Tuning a minibinder against an NFACT RNA-binding domain-containing protein

The starting design was a 90-residue minibinder that laid its second and third helices across a largely helical site on an NFACT RNA-binding domain-containing protein.

Target sequence, possibly a single domain: MEQFAKKLRDLFRHKKAIGWDDIFLLKIGRHFRFGKNKVIVGRNQLENQMIQEKKLEMDYIFEVPDCGSPFTLLQGPKTKKAVEMAARITARYSDNKDKVVLVKYGRNRPVKKILVTPAEQSEVDRLNLTL

Starting binder: MSREEKREIRRLLREFKRKMEELLRMFRDGELSADEVEDIVIEDAIDFLEFVFEMAENGELSEEEMDSIYRFLRSVRRFFREVRERDEER

The predicted pose of the binder on its target:
């Protein structure tokens, strides 16, 4: 309840056009705020599938290939910094434990590539809307 | 789904709108802060959304119900925008 309230407040503070899928997404995954950007990370395979089904046309998707990986959405302006942060968060929650991780991303299909260092625990904790 | 549930949704939305108008007045008059009015609106929005989630779990929301939900979301978003814009002016 309190965690849902924090995510709902963030949504109403930041997003101009809110649909039901936005509200549904608040019930699943991990939610992060990075300036004007929202990042949503699936916690398991079921949530990954539900998030994929609720993806909006302009959302970017992220995944780490060849290992267990979350399905991650990036919403908001698609700047270089926003893409990098979403990829770093995705790498953090993947099974790939390398110091530098290849992350695939894109709007429709994850065909673009970026090399990132996984986000630190302190970084994800600070950005997490429910902590 | 039922006529009773549809009437309850409309009743709740009317009450919510009236309350948001009063909260805006109190905010403008300095009786409540931006954060205080947002907290109240969020608590009430959650109560309404929980009711909506129950209807969604039971299989379907009609076009009429979805339209009402969409108007509700726009109304709350407009409330947040107005409160934040006025707070930044102070």
């Amino acid at each position: 309840m309190e965690q849902f309230a924090k995510k709902l407040r963030d949504l109403f503070r930041h997003k101009k056009a809110i649909g039901w899928d936005d509200i549904f997404l608040l019930k699943i995954g991990r939610h992060f705020r990075f300036g004007k950007n929202k990042v949503i990370v699936g916690r398991n395979q079921l949530e990954n599938q539900m998030i994929q089904e609720k993806k909006l046309e302009m959302d970017y998707i992220f995944e780490v290939p060849d290992c267990g990986s979350p399905f991650t959405l990036l919403q908001g302006p698609k700047t270089k910094k926003a893409v990098e942060m979403a990829a770093r968060i995705t790498a953090r929650y993947s099974d790939n434990k390398d110091k530098v991780v290849l992350v695939k991303y894109g709007r429709n299909r994850p065909v673009k590539k970026i090399l990132v260092t996984p986000a630190e625990q302190s970084e994800v904790d600070r950005l997490n809307l429910t902590l | 789904m039922s006529r009773e549930e549809k009437r309850e949704i409309r009743r709740l939305l009317r009450e919510f709108k009236r309350k948001m108008e009063e909260l805006l007045r109190m905010f403008r008059d300095g009786e409540l802060s931006a954060d205080e009015v947002e907290d109240i609106v969020i608590e009430d929005a959650i109560d309404f959304l929980e009711f909506v989630f129950e209807m969604a779990e039971n299989g379907e929301l009609s076009e009429e119900e979805m339209d009402s939900i969409y108007r509700f979301l726009r109304s709350v978003r407009r409330f947040f925008r107005e409160v934040r814009e006025r707070d930044e002016e102070r």

All structures and outcomes here come from a predictive model, not from measurement, and real binding may differ.

On binder helix 2, D35, E38 and D39 formed salt bridges with the target's R9 and R13, while I42, I46, L49 and F53 covered a mostly nonpolar surface including target F4, A5, L8, W20 and I23. From helix 3, L73, V76, R77 and F80 surrounded target F12, and R77 also hydrogen-bonded to the target backbone. Each trial made three swaps in the parent, the best binder so far.

Trial 1, I46L+F53L+F80M, was predicted to bind much more weakly. In the parent, I46 had rested on target M1, F4 and A5, F53 on target W20, I23 and K27, and F80 on target F12 and R13. The variant could not be placed reliably. Since all three replacements were hydrophobic, side-chain shape probably mattered too.

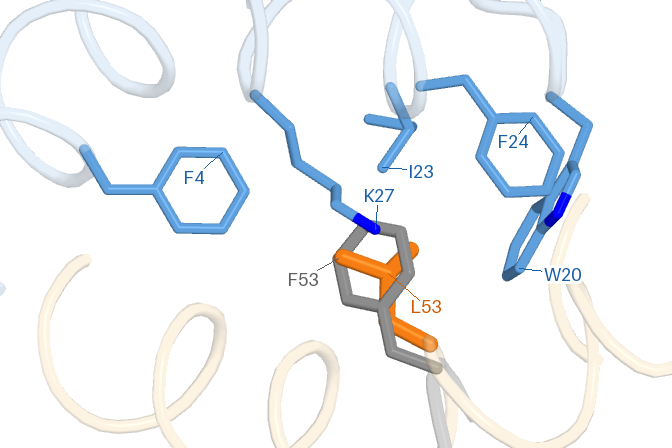
F53L, with the old side chain gray, the new one orange, and target F4, W20, I23, F24 and K27 blue. In every panel, a dashed line is a polar contact in that particular model; the text counts only contacts that most of the models share.

Trial 2, L49A+L73V+R77L, gave a predicted loss. Alanine only grazed the target where L49 had met its L8 and I23, and the leucine side chain at 77 could not donate arginine's hydrogen bonds. V73 kept most of the old contacts, but the binder shifted and its salt bridges rearranged.

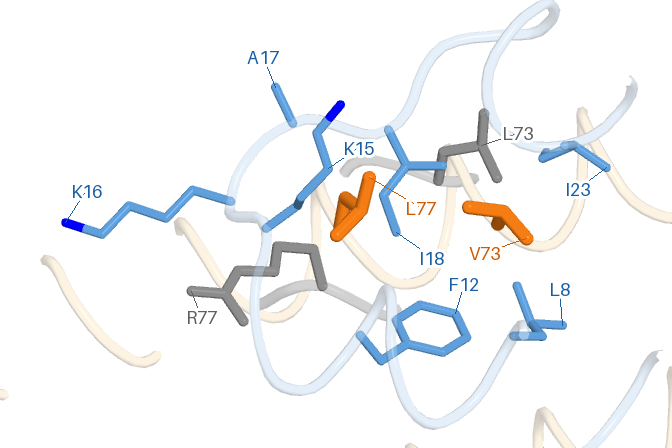
R77L and L73V near target F12, A17, I18 and I23.

Trial 3, E43Q+I46V+A56Q, was predicted to bind more tightly. Whereas A56 had made no steady contact, the longer glutamine lay against target W20 and hydrogen-bonded to it, and binder L49 and Y70 also reached that tryptophan. V46 retained isoleucine's contacts, and Q43 brushed target M1. Better enclosure of W20 is a plausible explanation, although no swap was tested alone. This design became the parent.

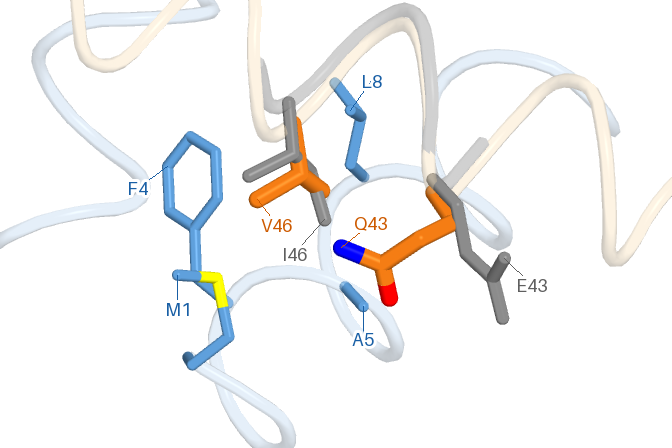
I46V and E43Q beside target M1, F4, A5 and L8.

Trial 4, E38D+R77D+F80L, brought a large predicted loss. The shorter D38 kept its salt bridge to target R9 but not R13. D77 lost the hydrogen bonds to the backbone of target F12 and K15, as expected if a carboxylate faces carbonyl oxygens, and L80 lost hold of target F12 and R13.

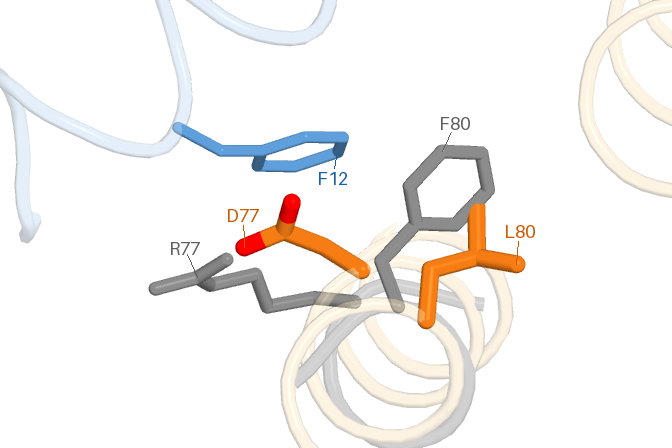
R77D and F80L near target F12, with the old binder laid onto the new pose.

Trial 5, V46L+E50I+F53Y, was far less likely to bind, by the model. The parent's F53 had nestled among target F4, W20, I23, F24 and K27, but tyrosine retained only K27, perhaps because its hydroxyl suited this nonpolar patch poorly. L46 also lost target A5, while I50 stayed against target M1.

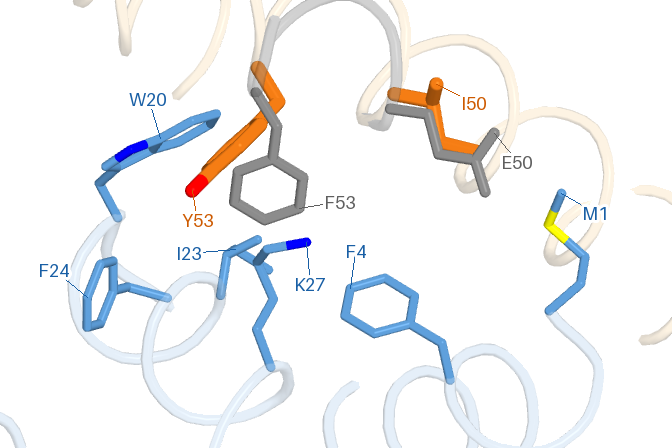
F53Y and E50I with target M1, F4, W20, I23, F24 and K27.

Trial 6, E38F+F53Q+Q56L, was predicted to diminish binding sharply. F38 lay against target R9 but had no charge for salt bridges. Q53 hydrogen-bonded to target W20, as L56 no longer could, yet gave up the rest of the phenyl ring's broad contact. Relocating a hydrogen bond apparently did not make up for these losses.

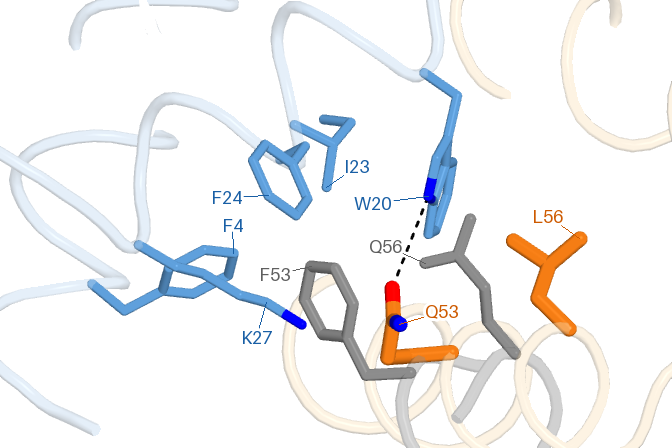
F53Q and Q56L among target F4, W20, I23, F24 and K27.

Trial 7, I42L+E57Q+L73I, left predicted binding about the same. L42 and I73 both lost target F12, I73 also lost target I23, and Q57 gave up a faint contact with target K27. A new salt bridge from binder E50 to that lysine may have compensated. The parent was kept.

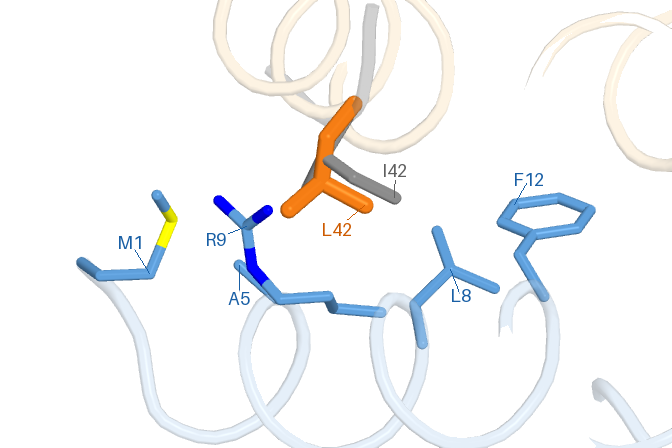
I42L beside target A5, L8, R9 and F12.

Trial 8, V46S+L73M+R77Y, was about as likely to bind as the parent, by the model. S46 held only target A5, and M73 sat more loosely than leucine had. However, Y77 covered target F12 and I18 and hydrogen-bonded to the backbone of K15 and K16, while binder R81 gained backbone bonds nearby. These changes seemed to balance, and the swaps were not retained.

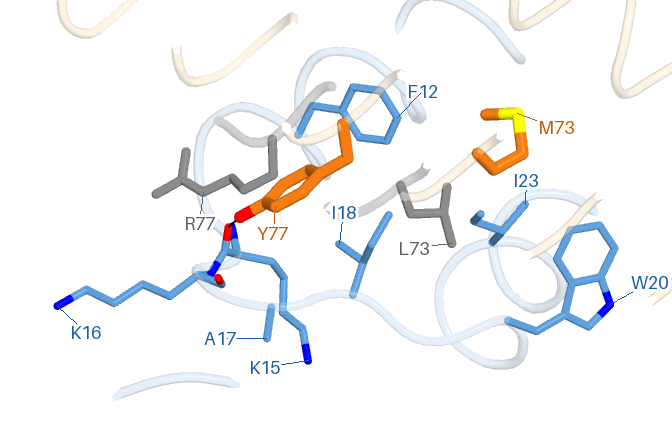
R77Y and L73M near target F12, K15, K16, I18, W20 and I23.

Trial 9, V46L+E50I+R77W, was predicted to bind far more weakly. No dependable pose emerged to show what replaced the contacts of V46 and E50 with target M1, or the backbone bonds of R77. Trial 5 had shared V46L+E50I, which casts suspicion on that pair and cautions against blaming either aromatic swap alone.

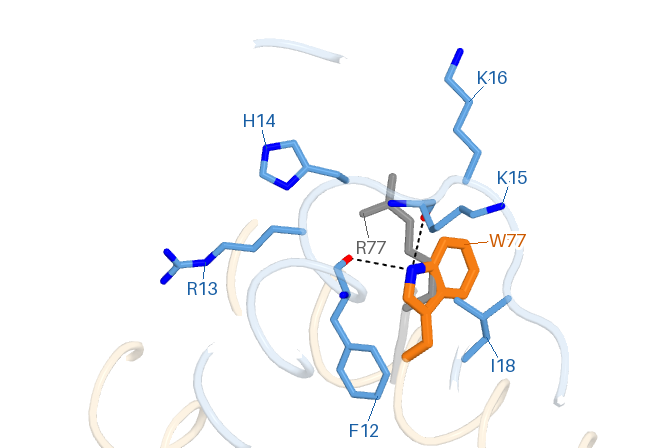
R77W with target F12, R13, K15, K16 and I18.

Trial 10, D35A+A45Y+R77Y, produced a steep predicted loss. The binder's position became uncertain. In the parent, D35 had lightly contacted target R9 and R13, and A45 had just reached target L8. Because Y77 had been tolerated in trial 8, crowding by the bulky Y45 or removal of the charge at 35 seems the likelier cause.

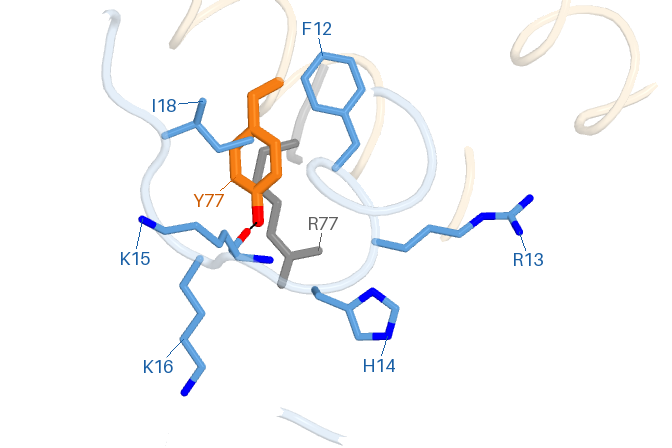
R77Y with target F12, R13, K15, K16 and I18.

Trial 11, F53M+L73E+V76I, was much less likely to bind, by the model. It had no trustworthy pose, so only the old contacts offer clues. The swaps removed the ring beside target W20, enlarged a residue touching target F12, and put a charge where L73 had met target F12, I18 and I23. Burying an unpaired carboxylate is usually costly.

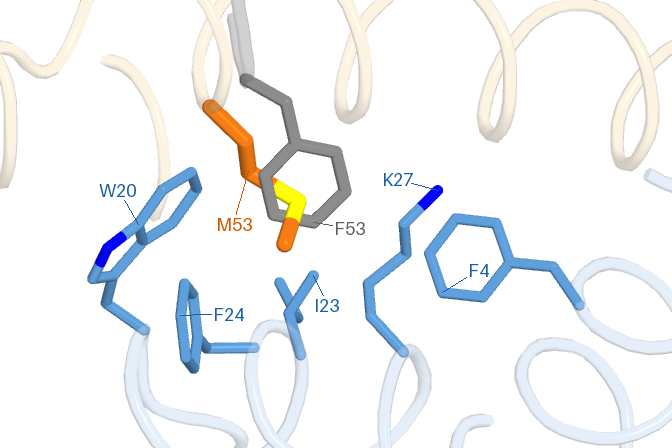
F53M among target F4, W20, I23, F24 and K27.

Trial 12, I42Q+E50D+L73R, was predicted to diminish binding greatly. The model settled on no clear arrangement. D50 shortened a side chain that had reached target M1, while Q42 and R73 introduced polar groups where the parent had covered target L8, F12, I18 and I23, probably undermining the hydrophobic center of the interface.

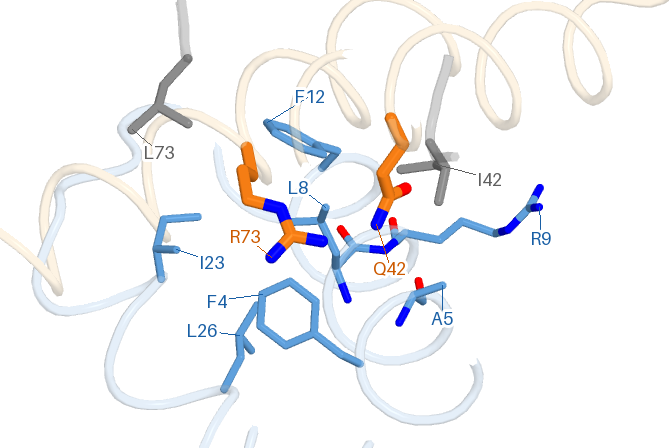
I42Q and L73R near target L8, R9, F12 and I23, with the variant laid onto the parent's pose.

Trial 13, E38A+Y70N+R77Q, made little difference to predicted binding. A38 gave up the salt bridges to target R9 and R13. Meanwhile, N70 traded tyrosine's packing for a hydrogen bond to the backbone of target W20, and Q77 bonded to the backbone of target K15, K16 and I18. This suggests that hydrogen bonding mattered more than charge at 77. The parent stayed.

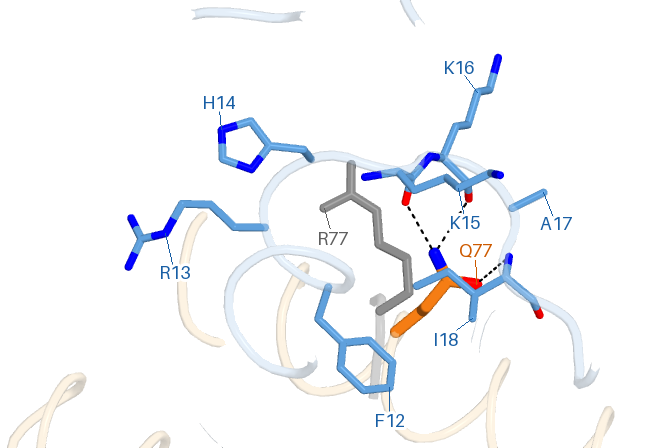
R77Q beside target F12, K15, K16 and I18.

Trial 14, E38D+D39H+I42L, was predicted to bind more weakly. Neither D38 nor H39 maintained the salt bridges to the target's arginines, and L42 again lost target F12. Variants with L42 or without E38 had held level before, so weakening both acidic positions together may have been the problem.

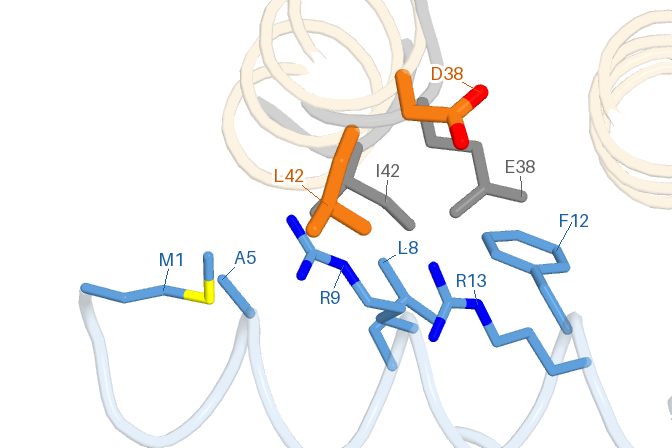
I42L and E38D near target A5, L8, R9, F12 and R13.

Trial 15, E38L+Y70S+R84K, gave neither a predicted gain nor a loss. L38 merely skimmed target R9, S70 loosened the contact with target G19 and W20, and K84 lost a marginal touch on target R13. Binder R77 gained a bond to that arginine's backbone. The three original side chains appeared dispensable here, though the parent was retained.

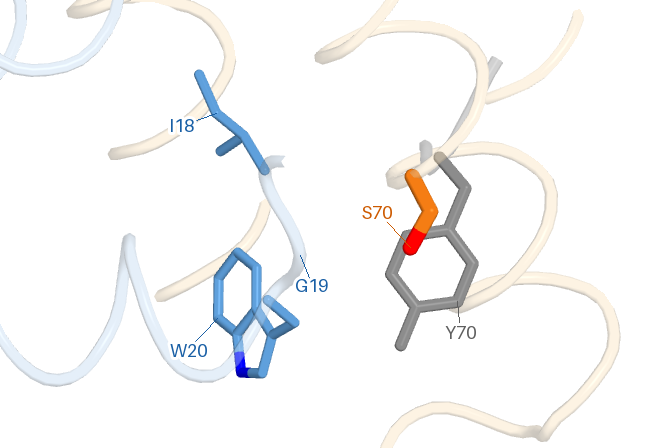
Y70S beside target I18, G19 and W20.

Trial 16, I42L+A45W+F53I, led to a large predicted loss. The complex could not be modelled with confidence. L42 had been tolerated in trial 7, but tryptophan may have been too big for alanine's place by target L8, echoing trial 10, and isoleucine lacked the flat ring that had spanned target F4 and W20.

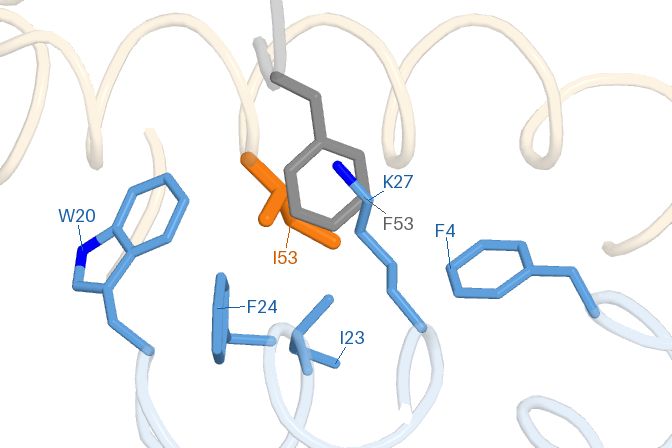
F53I among target F4, W20, I23, F24 and K27.

Trial 17, M1S+A34R+V52A, was predicted to boost binding. Binder residue 1 made no steady contact before or after, A52 touched target W20 as valine had, and R34 brought a like charge near target R13. Elsewhere, binder Y70 gained a hydrogen bond to the backbone of target W20, while binder I42 and L73 lost target F12. These mixed contacts do not readily explain the result. All three swaps passed into the new parent.

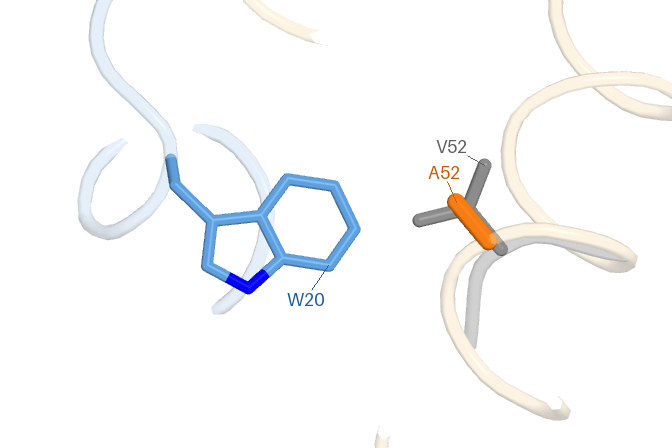
V52A beside target W20.

Trial 18, D35E+L73F+F80D, was predicted to bind much more weakly. E35 lost aspartate's salt bridge to target R13 and its hydrogen bond with target R9. F73 still found hydrophobic partners in target I18, W20 and I23, but D80 scarcely reached R13, whereas F80 had covered target R9, F12 and R13. A complementary charge seemed a poor substitute for that ring.

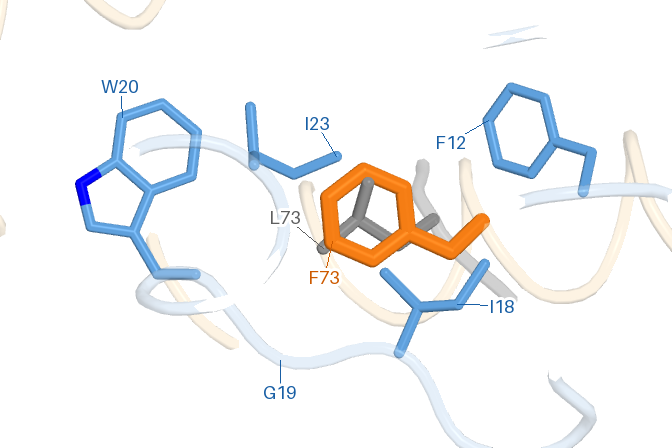
L73F near target F12, I18, G19, W20 and I23.

Trial 19, D39E+L49I+F53I, was less likely to bind, by the model. E39 preserved the salt bridge to target R9, but I49 lost target W20 and I23, and I53 lost target F4, W20 and F24. Binder M66 also came away from W20, pointing to thinner packing around the tryptophan as a likely cause.

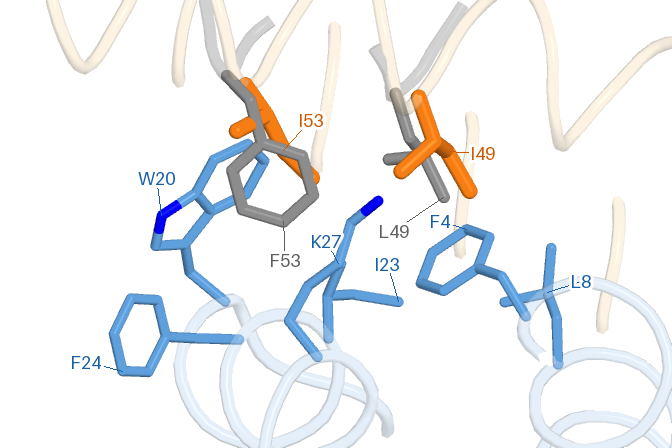
F53I and L49I among target F4, L8, W20, I23, F24 and K27.

The best design came from trial 17 and carried M1S+A34R+E43Q+I46V+V52A+A56Q. It had a confidently modelled interface and was predicted to bind far more tightly than the start.

Final binder: SSREEKREIRRLLREFKRKMEELLRMFRDGELSRDEVEDIVIQDAVDFLEFAFEMQENGELSEEEMDSIYRFLRSVRRFFREVRERDEER

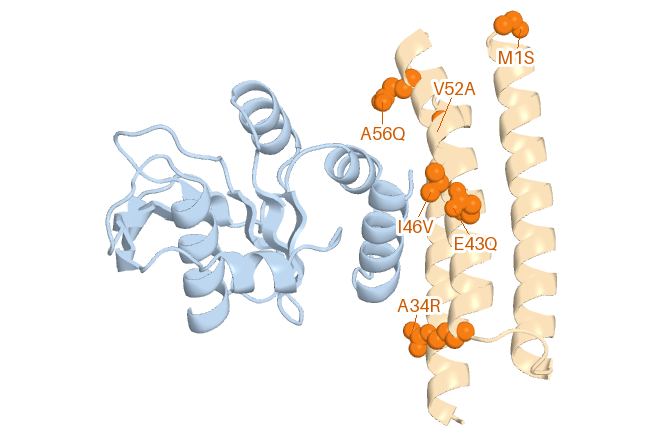
The final complex, with the target pale blue, the binder pale orange and side chains changed from the start as orange spheres.

The predictions favor a binder that encloses target W20 and covers the nonpolar surface running toward F12, although grouped swaps leave each position's role an inference. Binder L49, F53 and F80 appear to carry the interface, since every variant replacing that leucine or either ring lost ground. Hydrophobic side chains of moderate size suit binder positions 42 and 73, and valine at 46, alanine at 52 and glutamine at 56 accompanied predicted gains.

At the polar edge, the predictions favor acidic residues facing target R9 and R13, with binder D39 worth keeping and E38 more negotiable. Position 77 is best served by a hydrogen-bond donor that reaches the target backbone around K15, as arginine, glutamine and tyrosine could. They argue against bulky aromatics at binder position 45, leucine at 46, a polar residue at 42, and charges at 73 or 80.